Mutating a nanobody against a Bradyrhizobium DUF5753 protein

The starting design is a 119-residue nanobody that sits against strands, loops and a helical stretch of a DUF5753 domain-containing protein from Bradyrhizobium. All structures and binding outcomes here come from computation, not measurement.

Target sequence: MIIECFGGGIVRLGEPLDFRRFKLVLHADAAPGTEAWPGITLLDDRDALVSIDLVPTLAGRPDDAGWDQRYAEMVDKAREHGWIDAERHAIRAHVERMS

Starting nanobody: EVQLVESGGGLVKPGGSLRLSCAASGFTLGQYGIAWFRQAPGKEREFVSKINIKGKTEYADSVKGRFTISRDNAKNSLYLQMNSLRAEDTAVYYCARPKPFDEDDYDIWGQGTLVTVSS

Computed backbone of the complex, before any changes:
């Protein structure tokens, strides 16, 4: 699934049924030097933290009764692989920048 | 500003030993699974060894029993102890950091350190 950041502080959930992938995309109108997206922290040039609690609140989330359980399972797998920042309650994501 | 820098390469005779170092800057090395790769002249880059965040190690079959991966979190560094070196171990050795959720896709590479095993 993809955490999509747009200009104006807008965040959407793309590919919300793909629980095998998780990345952040900064779209061309996103300006990380002058704006922020609540629940998202840019760590370095390549990676970010995305709040575990943010993702279920995003536009683009399916209204499927099973989605929350599958998301929780994805988070549990990510924890086993070391992709969770436990102190910040967040998921590590690779950042792609659209130009 | 995220960097990996390899060192410790050189010329060594067959049967000899060498220790490679990989220094990380701009990130905490112990929060990632980090790997060693190598590339011999005219060949594709190949996996050598990796260590995950919990300290579990993996080795290519060609180096098992001869090479040992380790890390020192206090020095933010990764090491490769290479023993019983052979001519086929001659290569440029790289350390690499994988992407989250894509641990076979490495996007941060060092410049490499040359190891030559020759009489």
């Amino acid at each position: 699934m993809i955490i999509e950041c747009f200009g104006g502080g807008i965040v959407r959930l793309g590919e919300p049924l793909d629980f095998r992938r998780f990345k952040l995309v900064l779209h061309a109108d996103a300006a990380p030097g002058t704006e922020a997206w609540p629940g998202i922290t840019l760590l370095d040039d390549r990676d970010a933290l995305v709040s575990i609690d943010l993702v279920p609140t995003l536009a683009g989330r399916p209204d499927d009764a099973g989605w929350d359980q599958r998301y929780a399972e994805m988070v549990d797998k990510a924890r086993e692989h070391g992709w969770i920042d436990a102190e910040r309650h967040a998921i590590r994501a690779h950042v792609e920048r659209m130009s | 500003e995220v960097q990996l820098v390899e060192s410790g390469g050189g010329l060594v005779k067959p049967g000899g030993s060498l220790r490679l170092s990989c220094a990380a800057s701009g990130f905490t090395l112990g929060q990632y699974g980090i790997a060693w790769f190598r590339q011999a002249p005219g060949k594709e880059r190949e996996f050598v060894s990796k260590i995950n965040i919990k300290g579990k190690t993996e080795y290519a079959d060609s180096v098992k029993g001869r090479f040992t991966i380790s890390r020192d979190n206090a020095k933010n560094s990764l090491y490769l102890q290479m023993n019983s070196l052979r001519a086929e171990d001659t290569a440029v050795y790289y350390c690499a950091r994988p992407k989250p959720f894509d641990e076979d896709d490495y996007d941060i590479w060092g410049q490499g350190t040359l190891v030559t095993v020759s009489s």

Residues are numbered sequentially along each chain, not by an antibody scheme, and belong to the nanobody unless marked as the target's.

The third binding loop, CDR3, makes most of the contacts. F101 lies among target R21, F22, M74, A78, W83 and I91, while P100 rests against target D47, R92, A93 and H94. R97 forms salt bridges with target D44 and D47, and D107 forms one with target R46. From CDR1, Q31 touches target R92 and Y32 hydrogen-bonds to target D47. From CDR2, I53 meets target G82.

Each variant is made from, and compared with, the best design so far, called the parent sequence.

Problem: What happens with Y32W in CDR1 and F101S in CDR3?

Solution: The modelled interaction gets much weaker, and the parent sequence stays. No reliable placement is found for this variant. Serine probably leaves F101's largely hydrophobic pocket unfilled, and tryptophan may disrupt Y32's hydrogen bond to target D47. Either could be responsible.

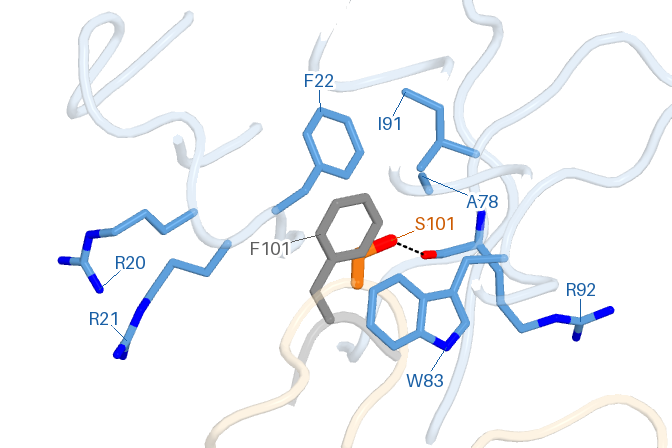
F101S near target F22, A78, W83 and I91, with the old side chain gray, the new one orange and target residues blue. The close-ups each come from a single predicted structure, whose polar contacts are dashed; the description keeps to bonds found in a majority of the models.

Problem: How does R97D, in CDR3, affect the interaction?

Solution: It becomes far weaker in the model, so the mutation is dropped. Arginine pairs with target D44 and D47, whereas the aspartate variant has no dependable binding position. A negative charge facing those carboxylates probably turns attraction into repulsion.

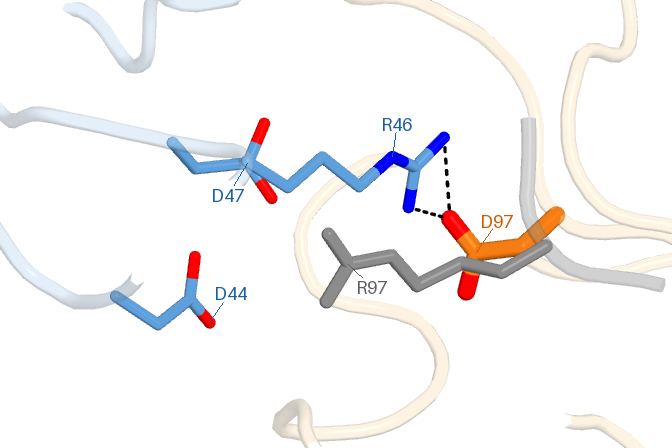
R97D beside target D44, R46 and D47.

Problem: What does F101W do in CDR3?

Solution: It strengthens the modelled interaction and enters the parent sequence. Tryptophan keeps all of phenylalanine's partners, reaches target R20 and hydrogen-bonds to the backbone of target R92. The larger ring system seems to fill the pocket better, and its NH offers a donor that phenylalanine lacks.

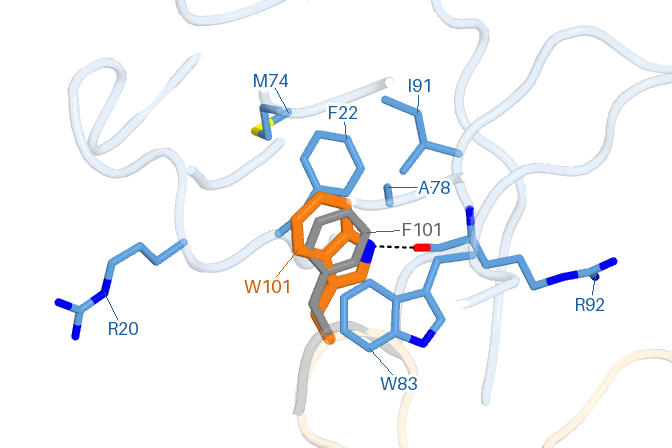
F101W among target R20, F22, M74, W83 and R92.

Problem: How does Q31D, in CDR1, fare?

Solution: The modelled interaction gets stronger, and D31 is carried forward. Glutamine simply lies against target R92. Aspartate keeps that contact and adds a salt bridge to the same arginine, which likely explains the gain.

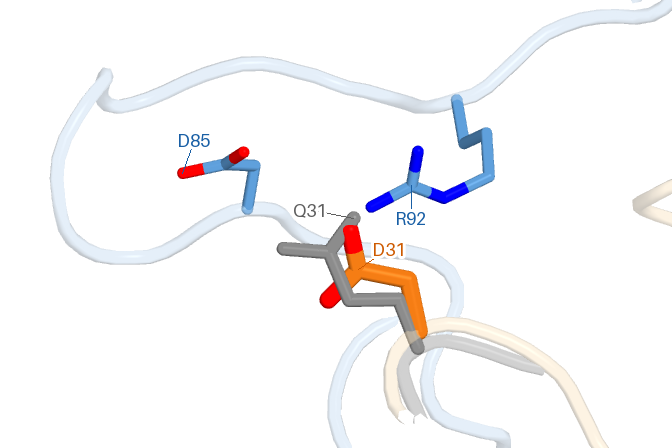
Q31D with target D85 and R92.

Problem: What follows from D31E in CDR1 with E103G in CDR3?

Solution: A weaker modelled interaction follows, and neither is kept. E31 still pairs with target R92, but its longer side chain brings negative charge near target D85. Glycine gives up E103's packing against target W83. Both the repulsion and the lost packing may contribute.

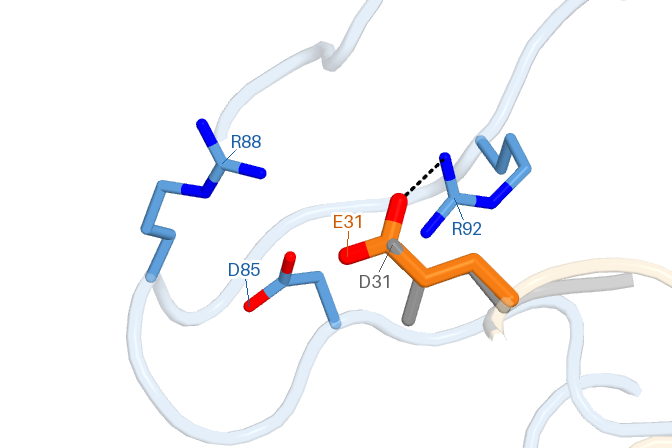
D31E near target D85, R88 and R92.

Problem: What is the effect of D102R and D107Y, both in CDR3?

Solution: The pair weakens the modelled interaction, so the parent sequence stands. D102 only grazes target W83, while R102 brings positive charge close to target R21, a plausible cost. Y107 keeps the backbone hydrogen bond to target R46, trades the salt bridge there for packing, and hydrogen-bonds to target D47. The net effect of that trade is unclear.

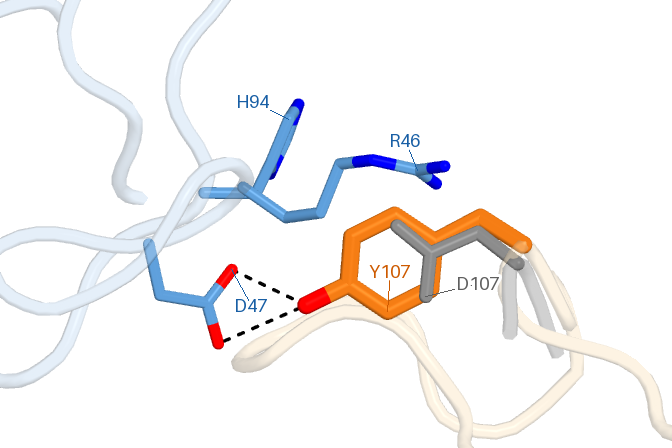
D107Y beside target R46, D47 and H94.

Problem: What if CDR3 carries R97E and E103R?

Solution: The modelled interaction is much weaker, and both are discarded. The variant cannot be placed with confidence. Swapping these charges preserves the loop's net charge, but presumably sets an acid against target D44 and D47, as with R97D. Replacing E103, which lies on target W83, may also matter.

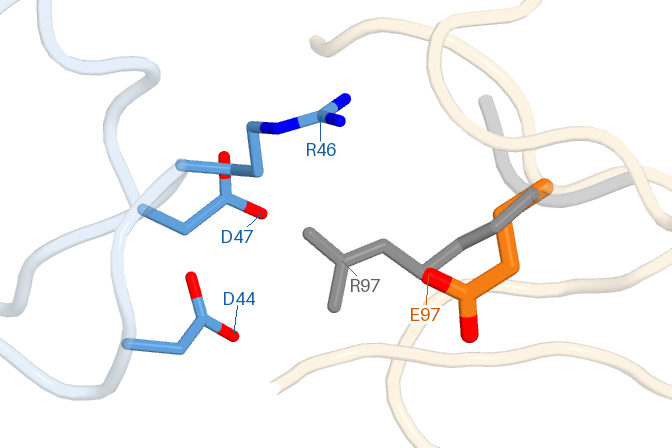
R97E laid onto the parent's pose, with target D44, R46 and D47.

Problem: How do F27D, I53H and W101Y, one in each binding loop, work out?

Solution: They greatly weaken the modelled interaction and are left behind. No trustworthy complex emerges. In the parent, F27 brushes target D44 and I53 touches target G82. Aspartate could be repelled by the former, and tyrosine may not match W101's fit in the pocket, but the effects cannot be separated.

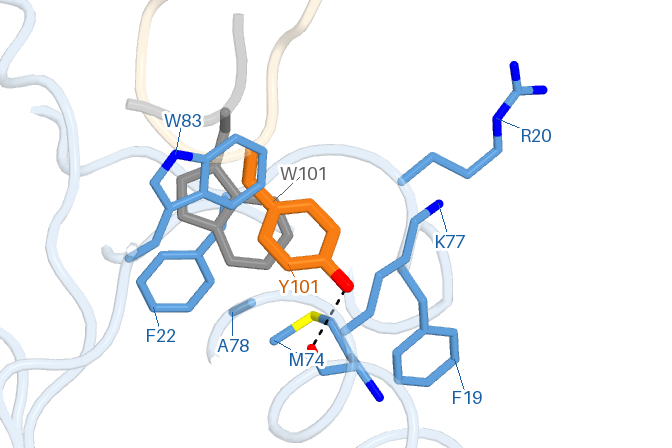
W101Y among target F19, F22, M74, A78 and W83.

Problem: What comes of G26E and Y32G in CDR1, together with W101F?

Solution: The modelled interaction weakens sharply, leaving the parent sequence unchanged. The variant's position is uncertain. Since the starting design accommodates F101, the CDR1 mutations probably share the blame. Glycine removes the Y32 side chain that lies against target D47 and R92, and E26 may add an acid near target D44.

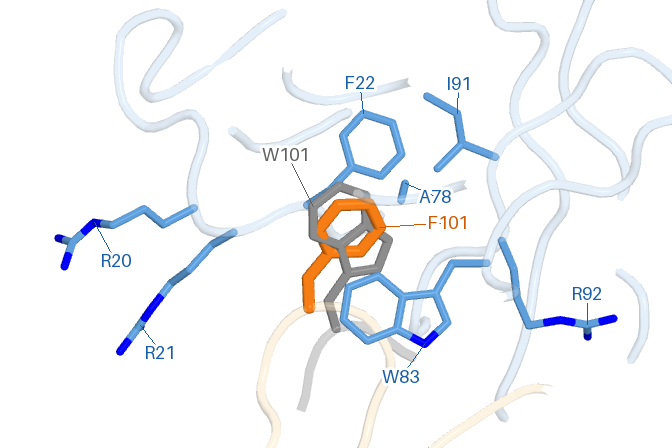
W101F with target F22, A78, W83, I91 and R92.

Problem: How does a variant with D31Y, R97K and W101M compare?

Solution: Its modelled interaction is far weaker, and it is set aside. Without a credible bound structure, only the parent's contacts offer clues. Tyrosine cannot form a salt bridge to target R92, and methionine lacks tryptophan's ring and NH. Lysine stays positive but may span target D44 and D47 less well than arginine.

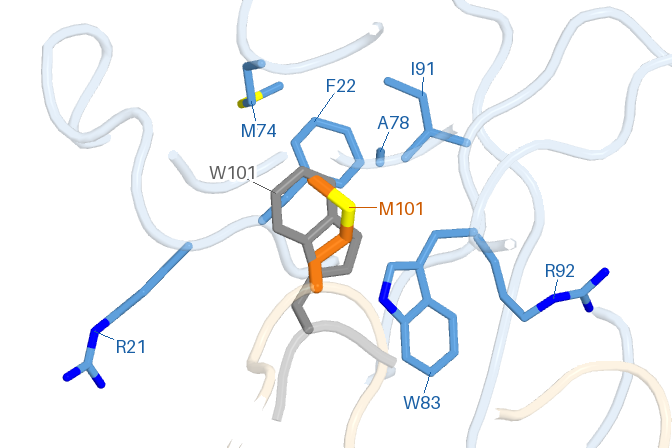
W101M among target F22, M74, W83, I91 and R92.

Problem: What do I53P in CDR2 and D102E in CDR3 do?

Solution: The modelled interaction grows stronger, and both join the parent sequence. Proline rests on target G82 as isoleucine does. D102's glancing contact with target W83 gives way to a glutamate with no lasting partner. These contacts do not explain the gain, though proline may steady the loop.

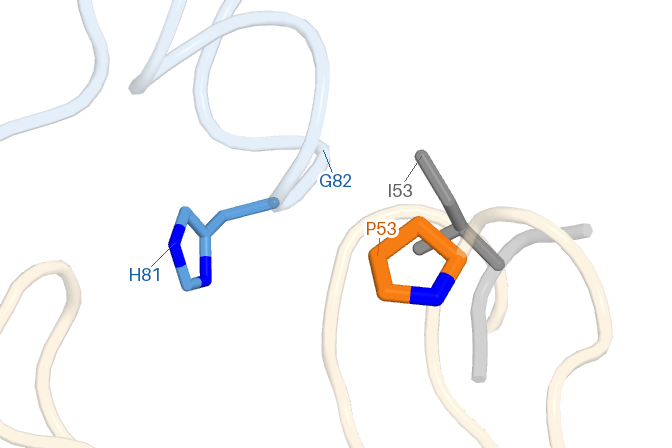
I53P beside target H81 and G82.

Problem: What results from R97Y, E103Y and D107H in CDR3?

Solution: The result is a much weaker modelled interaction, and none is retained. Y97 loses the salt bridges to target D44 and D47. H107 exchanges the bonds to target R46 for a hydrogen bond to target D47. Y103, like the parent's glutamate, hydrogen-bonds to target H81 and touches target W83. The nanobody also shifts, separating D31 from target R92 and V2 from target D44. Losing R97 is a likely contributor.

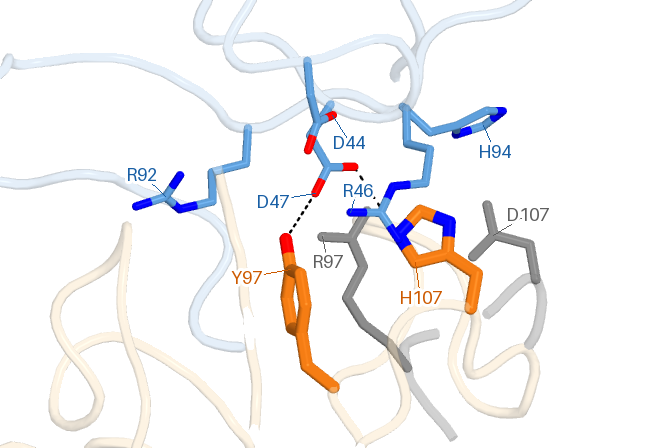
D107H and R97Y with target D44, R46, D47 and R92.

Problem: How do P53L and K54E in CDR2 change things?

Solution: They make the modelled interaction far weaker, so the parent sequence remains. Leucine still meets target G82. K54 skims target R79, E80 and G82, whereas E54 holds no stable contact, and Y32 comes away from target R92. An acid may be unwelcome near target E80, but these modest changes do not readily explain so large a loss.

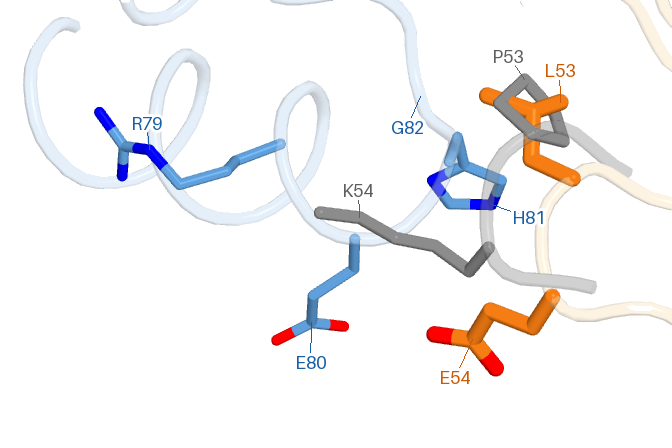
P53L and K54E near target R79, E80, H81 and G82.

Problem: What happens when CDR3 takes P100L?

Solution: The modelled interaction gets much weaker, and proline stays. Leucine still lies against target D47, R92 and A93, but a backbone hydrogen bond replaces the packing with target H94. Y32 also loses touch with target R92. Proline's compact, rigid ring probably shapes the loop to this surface, right next to W101.

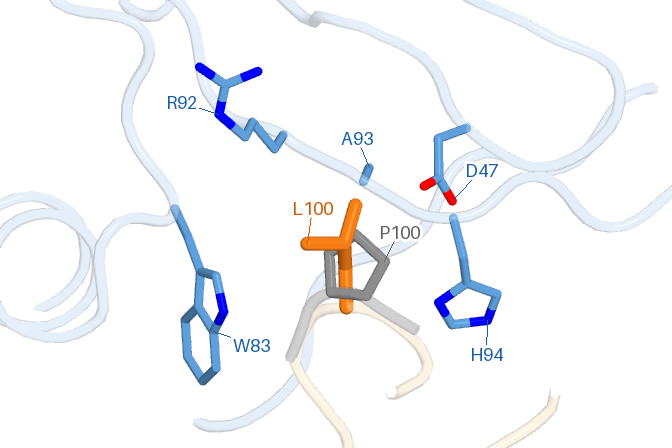
P100L with target D47, W83, R92, A93 and H94.

Problem: Where do K99Q and W101M, both in CDR3, lead?

Solution: They lead to a weaker modelled interaction and are not adopted. Glutamine preserves lysine's contact with target H94. Methionine reaches target F22, A78, W83 and I91, but loses target R20, R21 and M74 and the hydrogen bond to target R92. Y32, P98 and P100 gain contact with target W83 as E103 loses it, and D107's backbone bond to target R46 disappears. An underfilled pocket is a plausible cause.

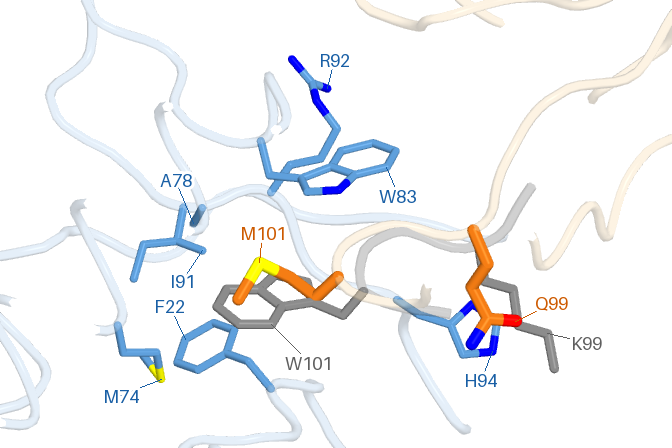
W101M and K99Q among target F22, A78, W83, I91 and H94.

Problem: What is the outcome of P53S in CDR2 with K99S in CDR3?

Solution: The modelled interaction weakens greatly, and the parent sequence holds. The prediction settles on no convincing arrangement. Small, polar serines may fail to replace the packing of P53 on target G82 and of K99 on target H94, and CDR2 may become more flexible.

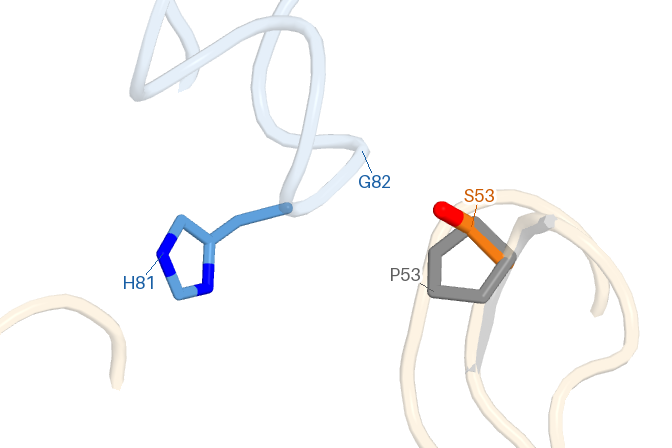
P53S laid onto the parent's pose, with target H81 and G82.

Problem: How do P98A, E103P and D107S in CDR3 fare?

Solution: The modelled interaction gets stronger, and all three are kept. Neither residue at position 98 makes lasting contact with the target. P103 stays against target W83 without glutamate's hydrogen bond to target H81. S107 keeps the backbone hydrogen bond to target R46 without the salt bridge. K54 now rests on target G82 and P100 on target W83, while Y32 loses its hydrogen bond to target D47 and its contact with target R92. A better loop shape may outweigh the lost polar contacts, though no single mutation can be credited.

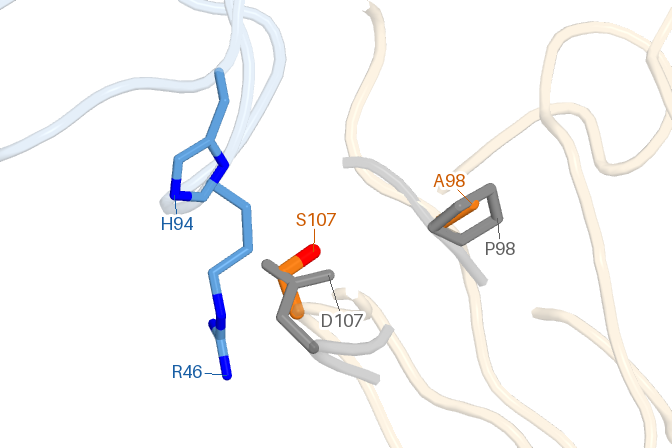
D107S and P98A with target R46 and H94.

That variant is the best overall, carrying Q31D, I53P, P98A, F101W, D102E, E103P and D107S. Its modelled interaction is far stronger than the starting design's, and its interface is predicted with confidence.

Final nanobody: EVQLVESGGGLVKPGGSLRLSCAASGFTLGDYGIAWFRQAPGKEREFVSKINPKGKTEYADSVKGRFTISRDNAKNSLYLQMNSLRAEDTAVYYCARAKPWEPDDYSIWGQGTLVTVSS

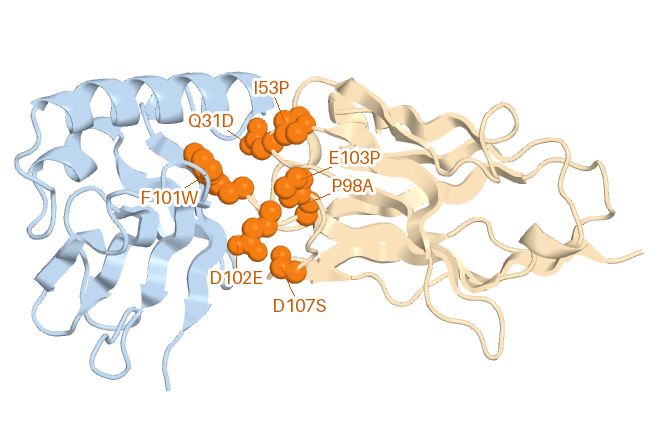
The final complex, with the target pale blue, the nanobody pale orange and side chains that differ from the start as orange spheres.

For this target, the predictions favor four features, each supported by a single mutation. Tryptophan at 101 fills the pocket around target F22, M74, A78, W83 and I91 and bonds to the backbone of target R92. Proline at 100 fits against target R92 to H94. Arginine at 97 pairs with target D44 and D47, and aspartate at 31 pairs with target R92.

Combined mutations give more tentative support to tyrosine at 32, prolines at 53 and 103, and lysines at 54 and 99, all of which supply packing. Position 107 can do without its salt bridge, with serine retaining the backbone bond to target R46. The predictions disfavor smaller side chains at 101, leucine at 100 and an acid at 97, and they suggest keeping positive charge away from target R21 and negative charge away from target D85.